# Edits to a minibinder against a bacterial methylated-DNA--protein-cysteine methyltransferase

Target, a bacterial methylated-DNA--protein-cysteine methyltransferase: MIAMATDEAICVLDFLDQTTWYRDQAEVLLRLEAKDMEQENALLLELEKQLKEYFAKERKEFTLPITLVGTPFQEEVWKVLQTIPYGETRTYKEQAIAVGNPKGVRAVANANSKNRLSIIVPCHRVIGSNGTLIGYAGGLSRKEFLLNLEKSNS

Starting design, an 89-residue minibinder: NNYSKAERARRFKILQRRAIAMRVELLKEIRKQFKKIKSQGDLDKITKKFADKFFAENAADITPKIKKYFSKIFKDVADSMLEDLKEEQ

Backbone model:
Amino acid sequence: MIAMATDEAICVLDFLDQTTWYRDQAEVLLRLEAKDMEQENALLLELEKQLKEYFAKERKEFTLPITLVGTPFQEEVWKVLQTIPYGETRTYKEQAIAVGNPKGVRAVANANSKNRLSIIVPCHRVIGSNGTLIGYAGGLSRKEFLLNLEKSNS
Amino acid sequence: NNYSKAERARRFKILQRRAIAMRVELLKEIRKQFKKIKSQGDLDKITKKFADKFFAENAADITPKIKKYFSKIFKDVADSMLEDLKEEQ
Repeated sequence: MIAMATDEAICVLDFLDQTTWYRDQAEVLLRLEAKDMEQENALLLELEKQLKEYFAKERKEFTLPITLVGTPFQEEVWKVLQTIPYGETRTYKEQAIAVGNPKGVRAVANANSKNRLSIIVPCHRVIGSNGTLIGYAGGLSRKEFLLNLEKSNS
Repeated sequence: NNYSKAERARRFKILQRRAIAMRVELLKEIRKQFKKIKSQGDLDKITKKFADKFFAENAADITPKIKKYFSKIFKDVADSMLEDLKEEQ
């Protein structure tokens, strides 16, 4: 996985082969006006440790400072994602209701597709009303893997 | 080219860093010109200008495969930025 952090918070976490990484990198650098962002710092080392623990089924929650960087609507959607517990799922419709926009399923799905913090902001926990996976920026096989990992450890 | 696998990887990493800087400049220009962008063609012209500048500045390391790779990323990043700007209106 590949990540970016300020001195104070993690702001990007994407899969290595995820082409959306370059979108996230450029938009975060622009919106934060960041110039000398380090690729290695204490937060990124702790993130690596917590990710290893998560994939080993030893961690269910992350205790890292994060910063959500997007449009106001995107940030609201991503905040609602953070309320979905480990090993649980929600439908896109349930997510839209929780955001306060019950008719905005497409808008919510689009915001999910622009999630900059894979796993920590759990857009993988949102599924179609019939249990289908529908979409994931890291690919549907990864979404299925993450869901199965969490279910097996719930 | 006849560089080793390790040297090709090192040169590609340098290209990626330079492309990051150029993409940020592209996004600044899209934000500046947002009200003038009326079509995909308008956006594509701006995007091509910055992509072509990147290719010219790094011509020694640009193959057709690398050009296709970075061109797609420049377009995807630009399209996403315009979408976000429209949502913010």

The site centres on a helical stretch of the target that presents Tyr22, Ala26, Leu29 and Leu30 among the charged Arg23, Glu27 and Arg31. Binder helices 1 and 3 lie against it. The acidic end of helix 3 reaches a neighbouring, largely polar patch made of target Thr71, Phe73, Gln74, Asn110 and Lys114. All structures and binding effects here are computed rather than measured, and may be mistaken.

## p.Gln16Trp

Binder Gln16, in helix 1, hydrogen-bonds to target Tyr22. Replacing it with tryptophan is predicted to make the binder bind worse than the starting design. The mutant has no reliable pose, so its contacts are unknown, but the indole may be too bulky beside Tyr22. Gln16 stays.

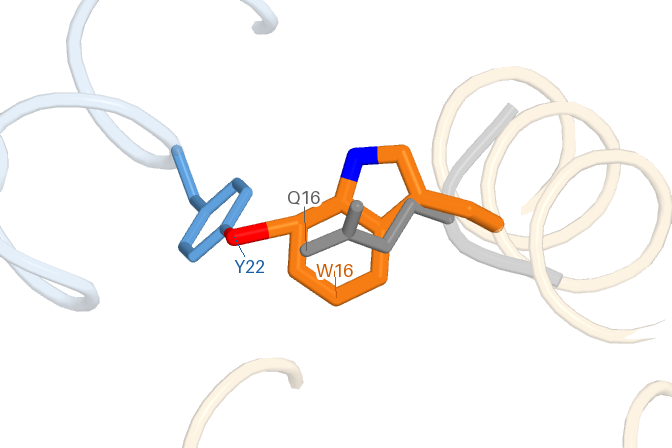
The p.Gln16Trp edit beside target Tyr22, with the old side chain gray, the new one orange and target residues blue. Only one of the repeated predictions is pictured each time, with dashes for its possible hydrogen bonds; the text follows the consensus of the predictions, so the two can differ.

## p.Ile20Phe

One turn along, binder Ile20 rests against target Gln25. With phenylalanine here, predicted engagement with the target fades. The binder cannot be placed with confidence, perhaps because a rigid ring fits poorly where a compact, branched side chain sits. The edit is dropped.

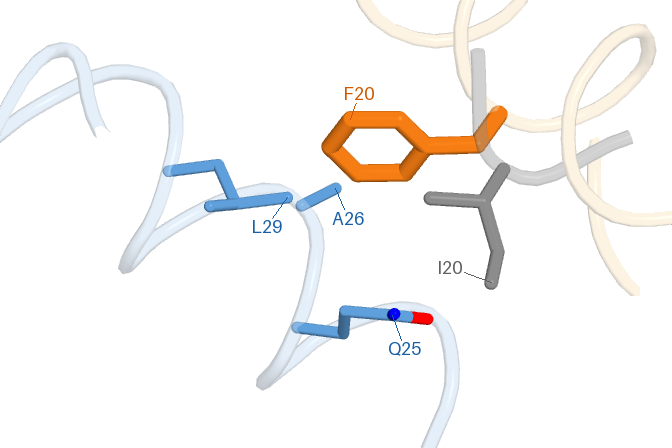
The p.Ile20Phe edit with target Gln25, Ala26 and Leu29.

## p.Tyr69Gln and p.Asp84Tyr

Both edits fall in binder helix 3. Tyr69 hydrogen-bonds to target Tyr22. Asp84 forms salt bridges with target Arg31 and Lys114, hydrogen-bonds to Gln74 and touches Thr71, although it lies near the like-charged Glu27.

Predicted binding is worse than that of the starting design, which remains the best so far. No dependable pose emerges. Removing a carboxylate between two positive target residues is a plausible cost, but the effects of the two edits cannot be separated.

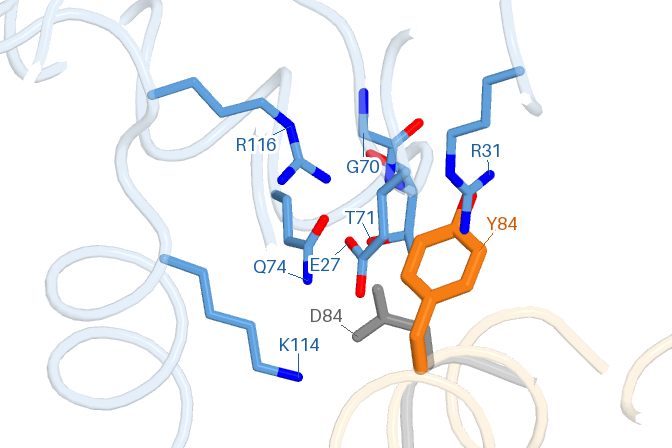
The p.Asp84Tyr edit laid onto the earlier design's pose, near target Glu27, Arg31, Thr71, Gln74 and Lys114.

## p.Met81Phe

Binder Met81, in helix 3, contacts target Leu30. Phenylalanine in its place is predicted to make the binder bind better, and the edit is carried forward.

The ring keeps the Leu30 contact and also reaches target Glu27, while binder Asp84 loses its salt bridge to target Arg31. A broader, less flexible nonpolar side chain probably covers Leu30 and the aliphatic part of Glu27 well enough to outweigh that loss.

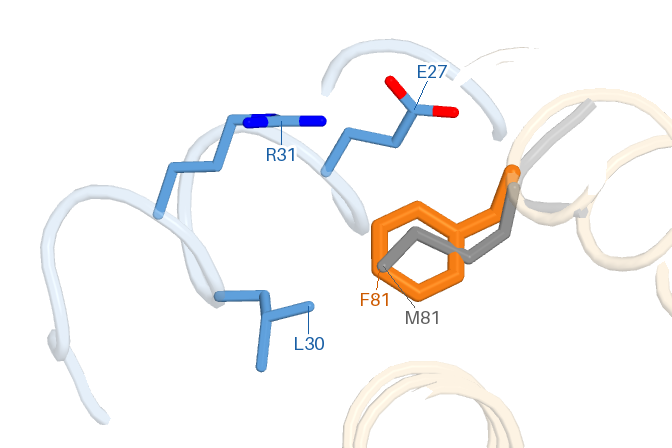
The p.Met81Phe edit with target Glu27, Leu30 and Arg31.

## p.Lys48Glu

This edit reverses the charge of binder Lys48, a helix 2 residue with no lasting target contact. The mutant's engagement is expected to remain steady. Glu48 is equally detached from the target, which probably explains the indifference. Lys48 is retained.

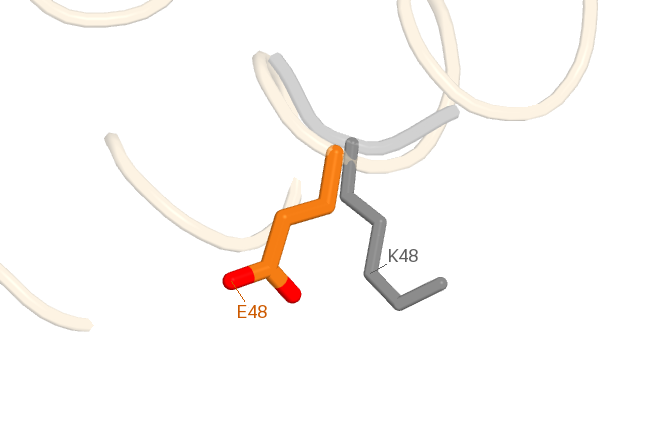
The p.Lys48Glu edit, with no target residue near enough to draw.

## p.Leu27Phe and p.Glu88Arg

Binder Leu27, in helix 1, sits against target Ala26, Glu27 and Leu30. Binder Glu88, in helix 3, forms a salt bridge with target Arg31 and touches Thr71.

Computed binding after both edits is far worse than that of the best design so far, and neither is kept. The mutant's placement is uncertain. Phenylalanine may crowd a closely fitted position, and arginine would set a positive charge near target Arg31; either or both could be responsible.

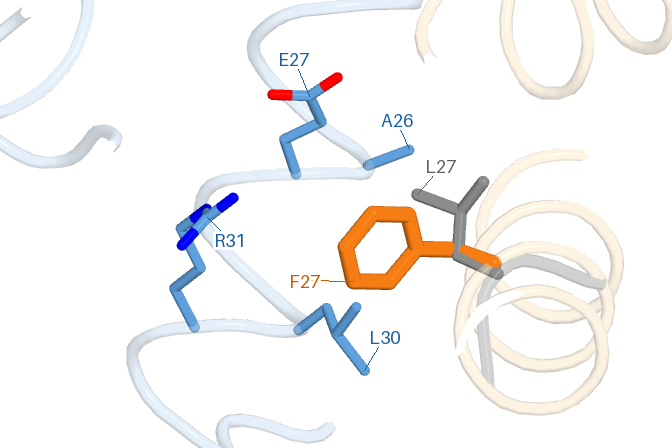
The p.Leu27Phe edit laid onto the earlier design's pose, with target Ala26, Glu27, Leu30 and Arg31.

## p.Lys35Gly and p.Ser80Asn

Binder Lys35, in helix 1, makes no persistent target contact. In the best design so far, Ser80 of helix 3 touches target Arg23 and has a backbone hydrogen bond to Lys114. Together the edits are predicted to improve binding, and both are carried forward.

Gly35 stays off the interface. Asn80 lies against target Arg23 and Lys114 and hydrogen-bonds to both Glu27 and Lys114, while binder Glu83 loses its hydrogen bond to target Asn110. An amide can donate to a carboxylate and accept from a lysine, making Asn80 the likelier contributor, although no mutant isolates it.

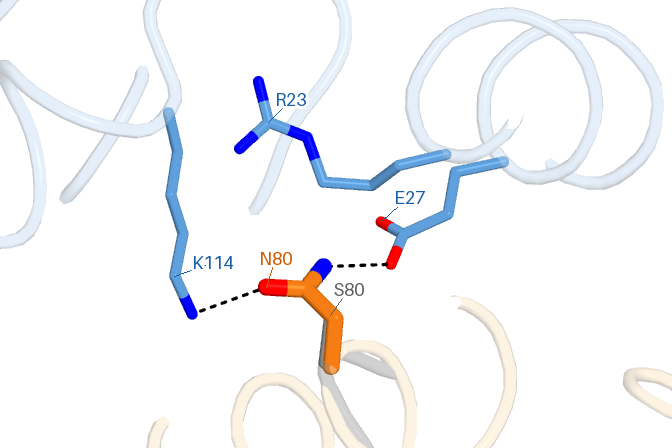
The p.Ser80Asn edit with target Arg23, Glu27 and Lys114.

## p.Lys13Arg

Binder Lys13, in helix 1, has no stable partner on the target. With arginine here, modelled engagement holds steady. Arg13 preserves the charge and finds no partner either, so the interface probably sees little difference. The edit is not adopted.

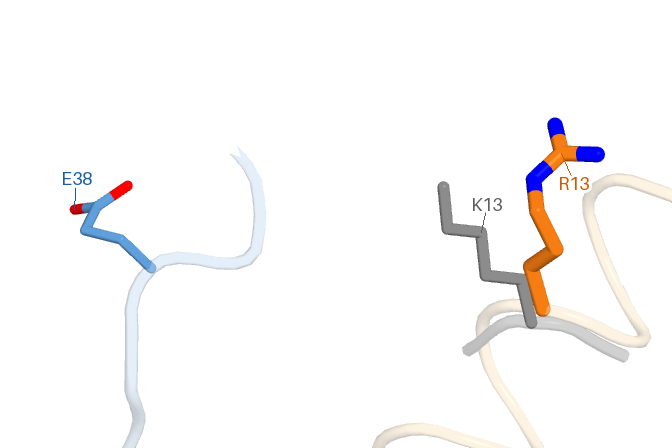
The p.Lys13Arg edit with target Glu38.

## p.Arg17Ile and p.Phe81Tyr

Binder Arg17, in helix 1, only grazes target Glu38, whereas binder Phe81 covers target Glu27 and Leu30. Predicted binding of the double mutant is far worse than that of the best design so far, and both edits are discarded.

Ile17 has no regular target contact. Tyr81 retains both partners, but binder Arg31 no longer touches target Leu30. The added hydroxyl may be costly to bury, or losing Arg17's charge may matter. These modest contact changes do not explain so large a decline.

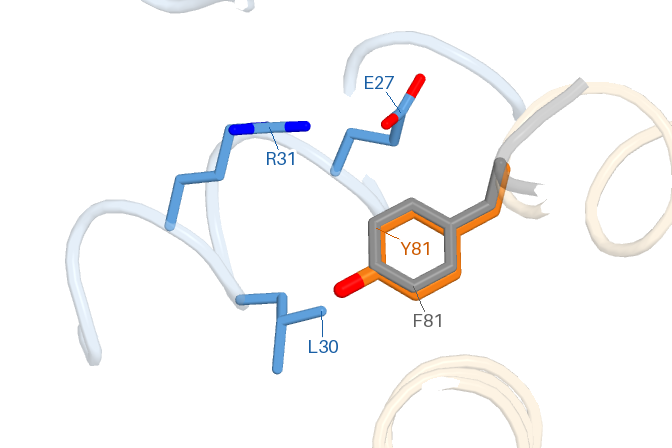
The p.Phe81Tyr edit with target Glu27, Leu30 and Arg31.

## p.Arg23Leu

Binder Arg23, in helix 1, leans on target Tyr22. Changing it to leucine is predicted to make the binder bind far better, and this mutant becomes the best design so far.

Leu23 still contacts Tyr22, and the new contacts arise nearby: binder Gln16 now packs against target Trp21 and Tyr22, and binder Ile20 against Trp21. Exchanging a long, charged side chain for a compact nonpolar one probably lets helix 1 settle more closely onto this aromatic pair.

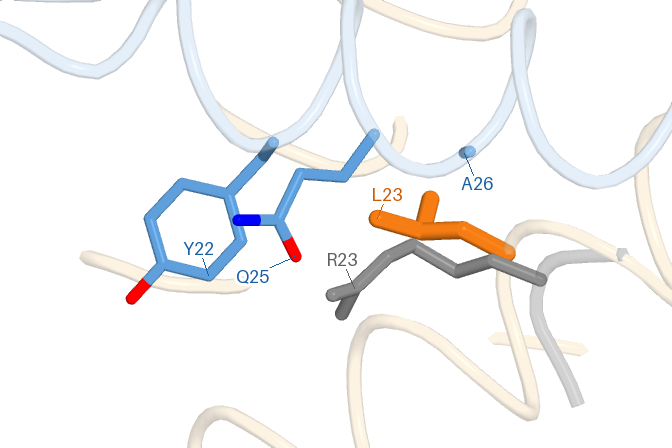
The p.Arg23Leu edit with target Tyr22, Gln25 and Ala26.

## p.Gln16Glu

Binder Gln16 now touches target Trp21 and Tyr22 and hydrogen-bonds to the latter. The glutamate mutant's predicted engagement is essentially unchanged. Glu16 keeps both packing contacts without the hydrogen bond. Alongside the tryptophan result, this suggests that size matters more here than that bond. Gln16 remains.

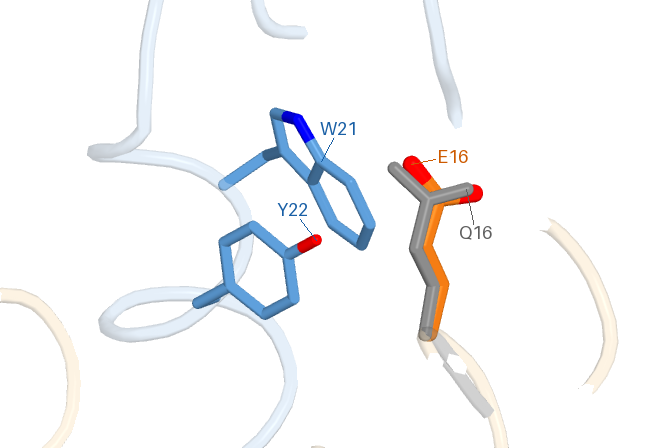
The p.Gln16Glu edit with target Trp21 and Tyr22.

## p.Phe70Ile

Binder Phe70, in helix 3, also lies against target Tyr22. With isoleucine here, computed binding is on par with that of the best design so far. Ile70 merely brushes Tyr22, implying that the ring's contact contributes little. The edit is not carried forward.

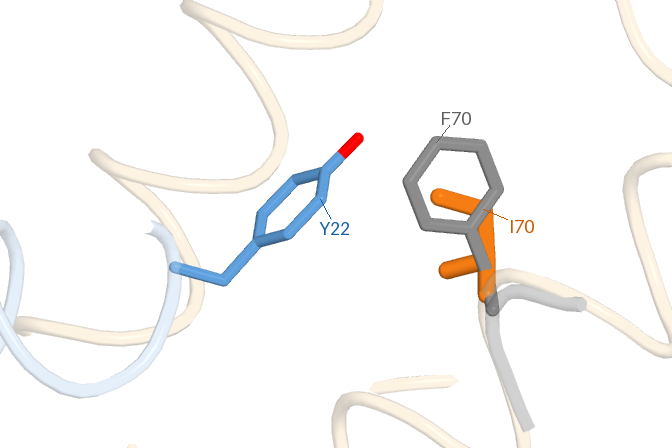
The p.Phe70Ile edit with target Tyr22.

## p.Ala19Leu and p.Glu87Tyr

Binder Ala19, in helix 1, makes marginal contact with target Tyr22. Binder Glu87, in helix 3, hydrogen-bonds to target Thr71 and rests against it and Phe73. The two edits are predicted to weaken binding, and neither is kept.

Leu19 meets Tyr22 more fully, but binder Tyr69 loses its hydrogen bond to that residue, and binder Phe70 and Val77 lose their packing against it. Tyr87 leaves Thr71 and Phe73 and only skims target Asn110. The cost could come from leucine displacing its neighbours, from losing the Glu87 contacts, or from both.

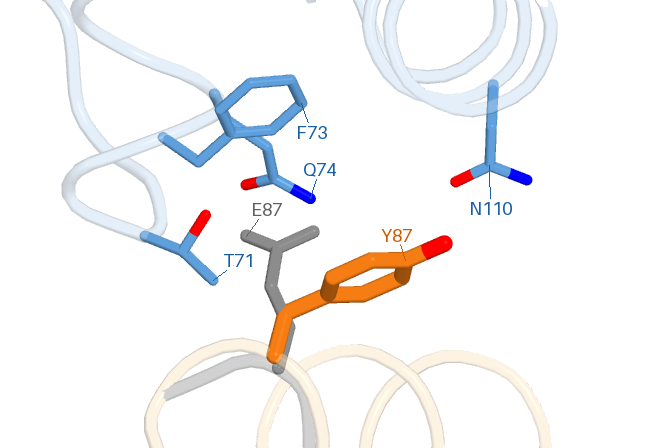
The p.Glu87Tyr edit with target Thr71, Phe73, Gln74 and Asn110.

## p.Asn1Ser and p.Phe70Glu

Binder Asn1, in the terminal loop, has no sustained target contact, while Phe70 touches target Tyr22. The double mutant's engagement is expected to stay about level, and the best design so far is unchanged.

Ser1 remains free of the target. Glu70 both touches and hydrogen-bonds to Tyr22; binder Ala19 gains packing there as binder Tyr69 loses its hydrogen bond. One polar contact may simply substitute for another.

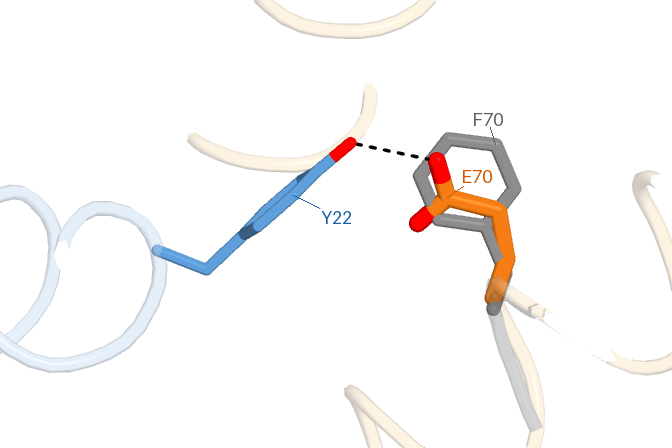
The p.Phe70Glu edit with target Tyr22.

## p.Tyr69Glu and p.Glu87Tyr

Binder Tyr69 lies against target Thr19 and Tyr22 and hydrogen-bonds to Tyr22, while binder Glu87 engages target Thr71 and Phe73. Predicted binding after these edits is worse than that of the best design so far, and both are dropped.

Glu69 holds no consistent contact, and Tyr87 again scarcely reaches target Asn110. Helix 3 probably suffers from losing contacts at two separate points. Neither position is edited alone, so their shares are unresolved.

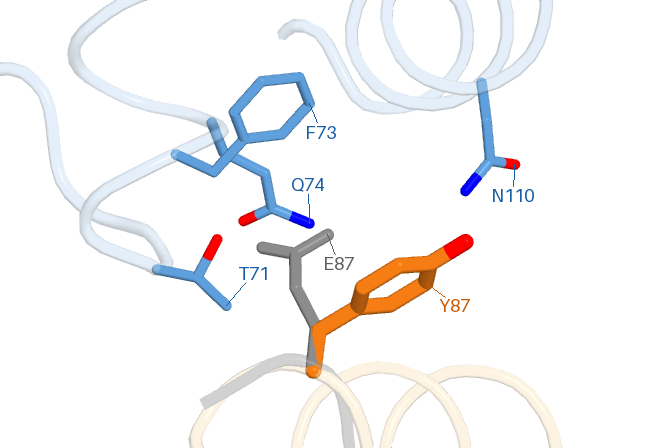
The p.Glu87Tyr edit in this mutant, with target Thr71, Phe73, Gln74 and Asn110.

## The final design

The overall best design carries p.Arg23Leu, p.Lys35Gly, p.Ser80Asn and p.Met81Phe. It is predicted to bind far better than the starting design, and its interface is modelled with confidence.

Final sequence: NNYSKAERARRFKILQRRAIAMLVELLKEIRKQFGKIKSQGDLDKITKKFADKFFAENAADITPKIKKYFSKIFKDVADNFLEDLKEEQ

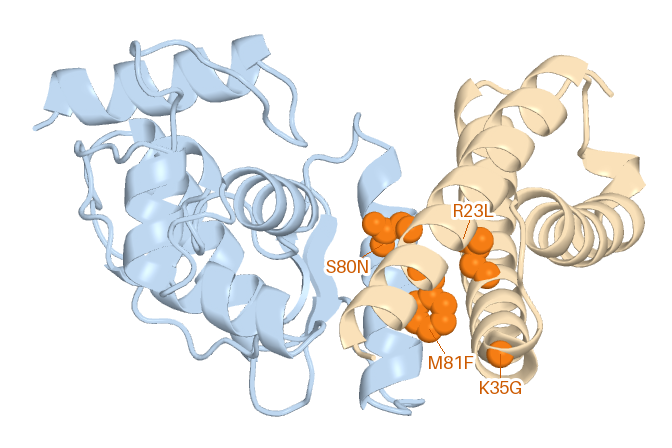
The final complex, with the target pale blue, the binder pale orange and side chains that differ from the start as orange spheres.

## What the predictions favor

The predictions favor nonpolar side chains of suitable size along the target surface from Trp21 to Leu30. Binder Leu23, facing target Tyr22, gives the largest predicted gain, and Phe81 improves on methionine over target Glu27 and Leu30. Binder Ile20, Val24, Leu27, Tyr69, Ile73 and Val77 supply much of the remaining packing, with glutamine or glutamate at position 16.

Toward the polar patch, they favor hydrogen-bonding and acidic side chains. Binder Asn80, introduced together with Gly35, links target Glu27 and Lys114. Binder Glu83 and Asp84 pair with target Lys114, Glu87 with target Thr71, and Glu88 with target Arg31.

They disfavor tryptophan at binder position 16 and phenylalanine at 20. Paired edits also caution, less conclusively, against phenylalanine at 27, tyrosine at 81, isoleucine at 17, leucine at 19, and replacing Tyr69 or the acids at 84, 87 and 88. The substitutions tried at positions 1, 13, 48 and 70 make little predicted difference.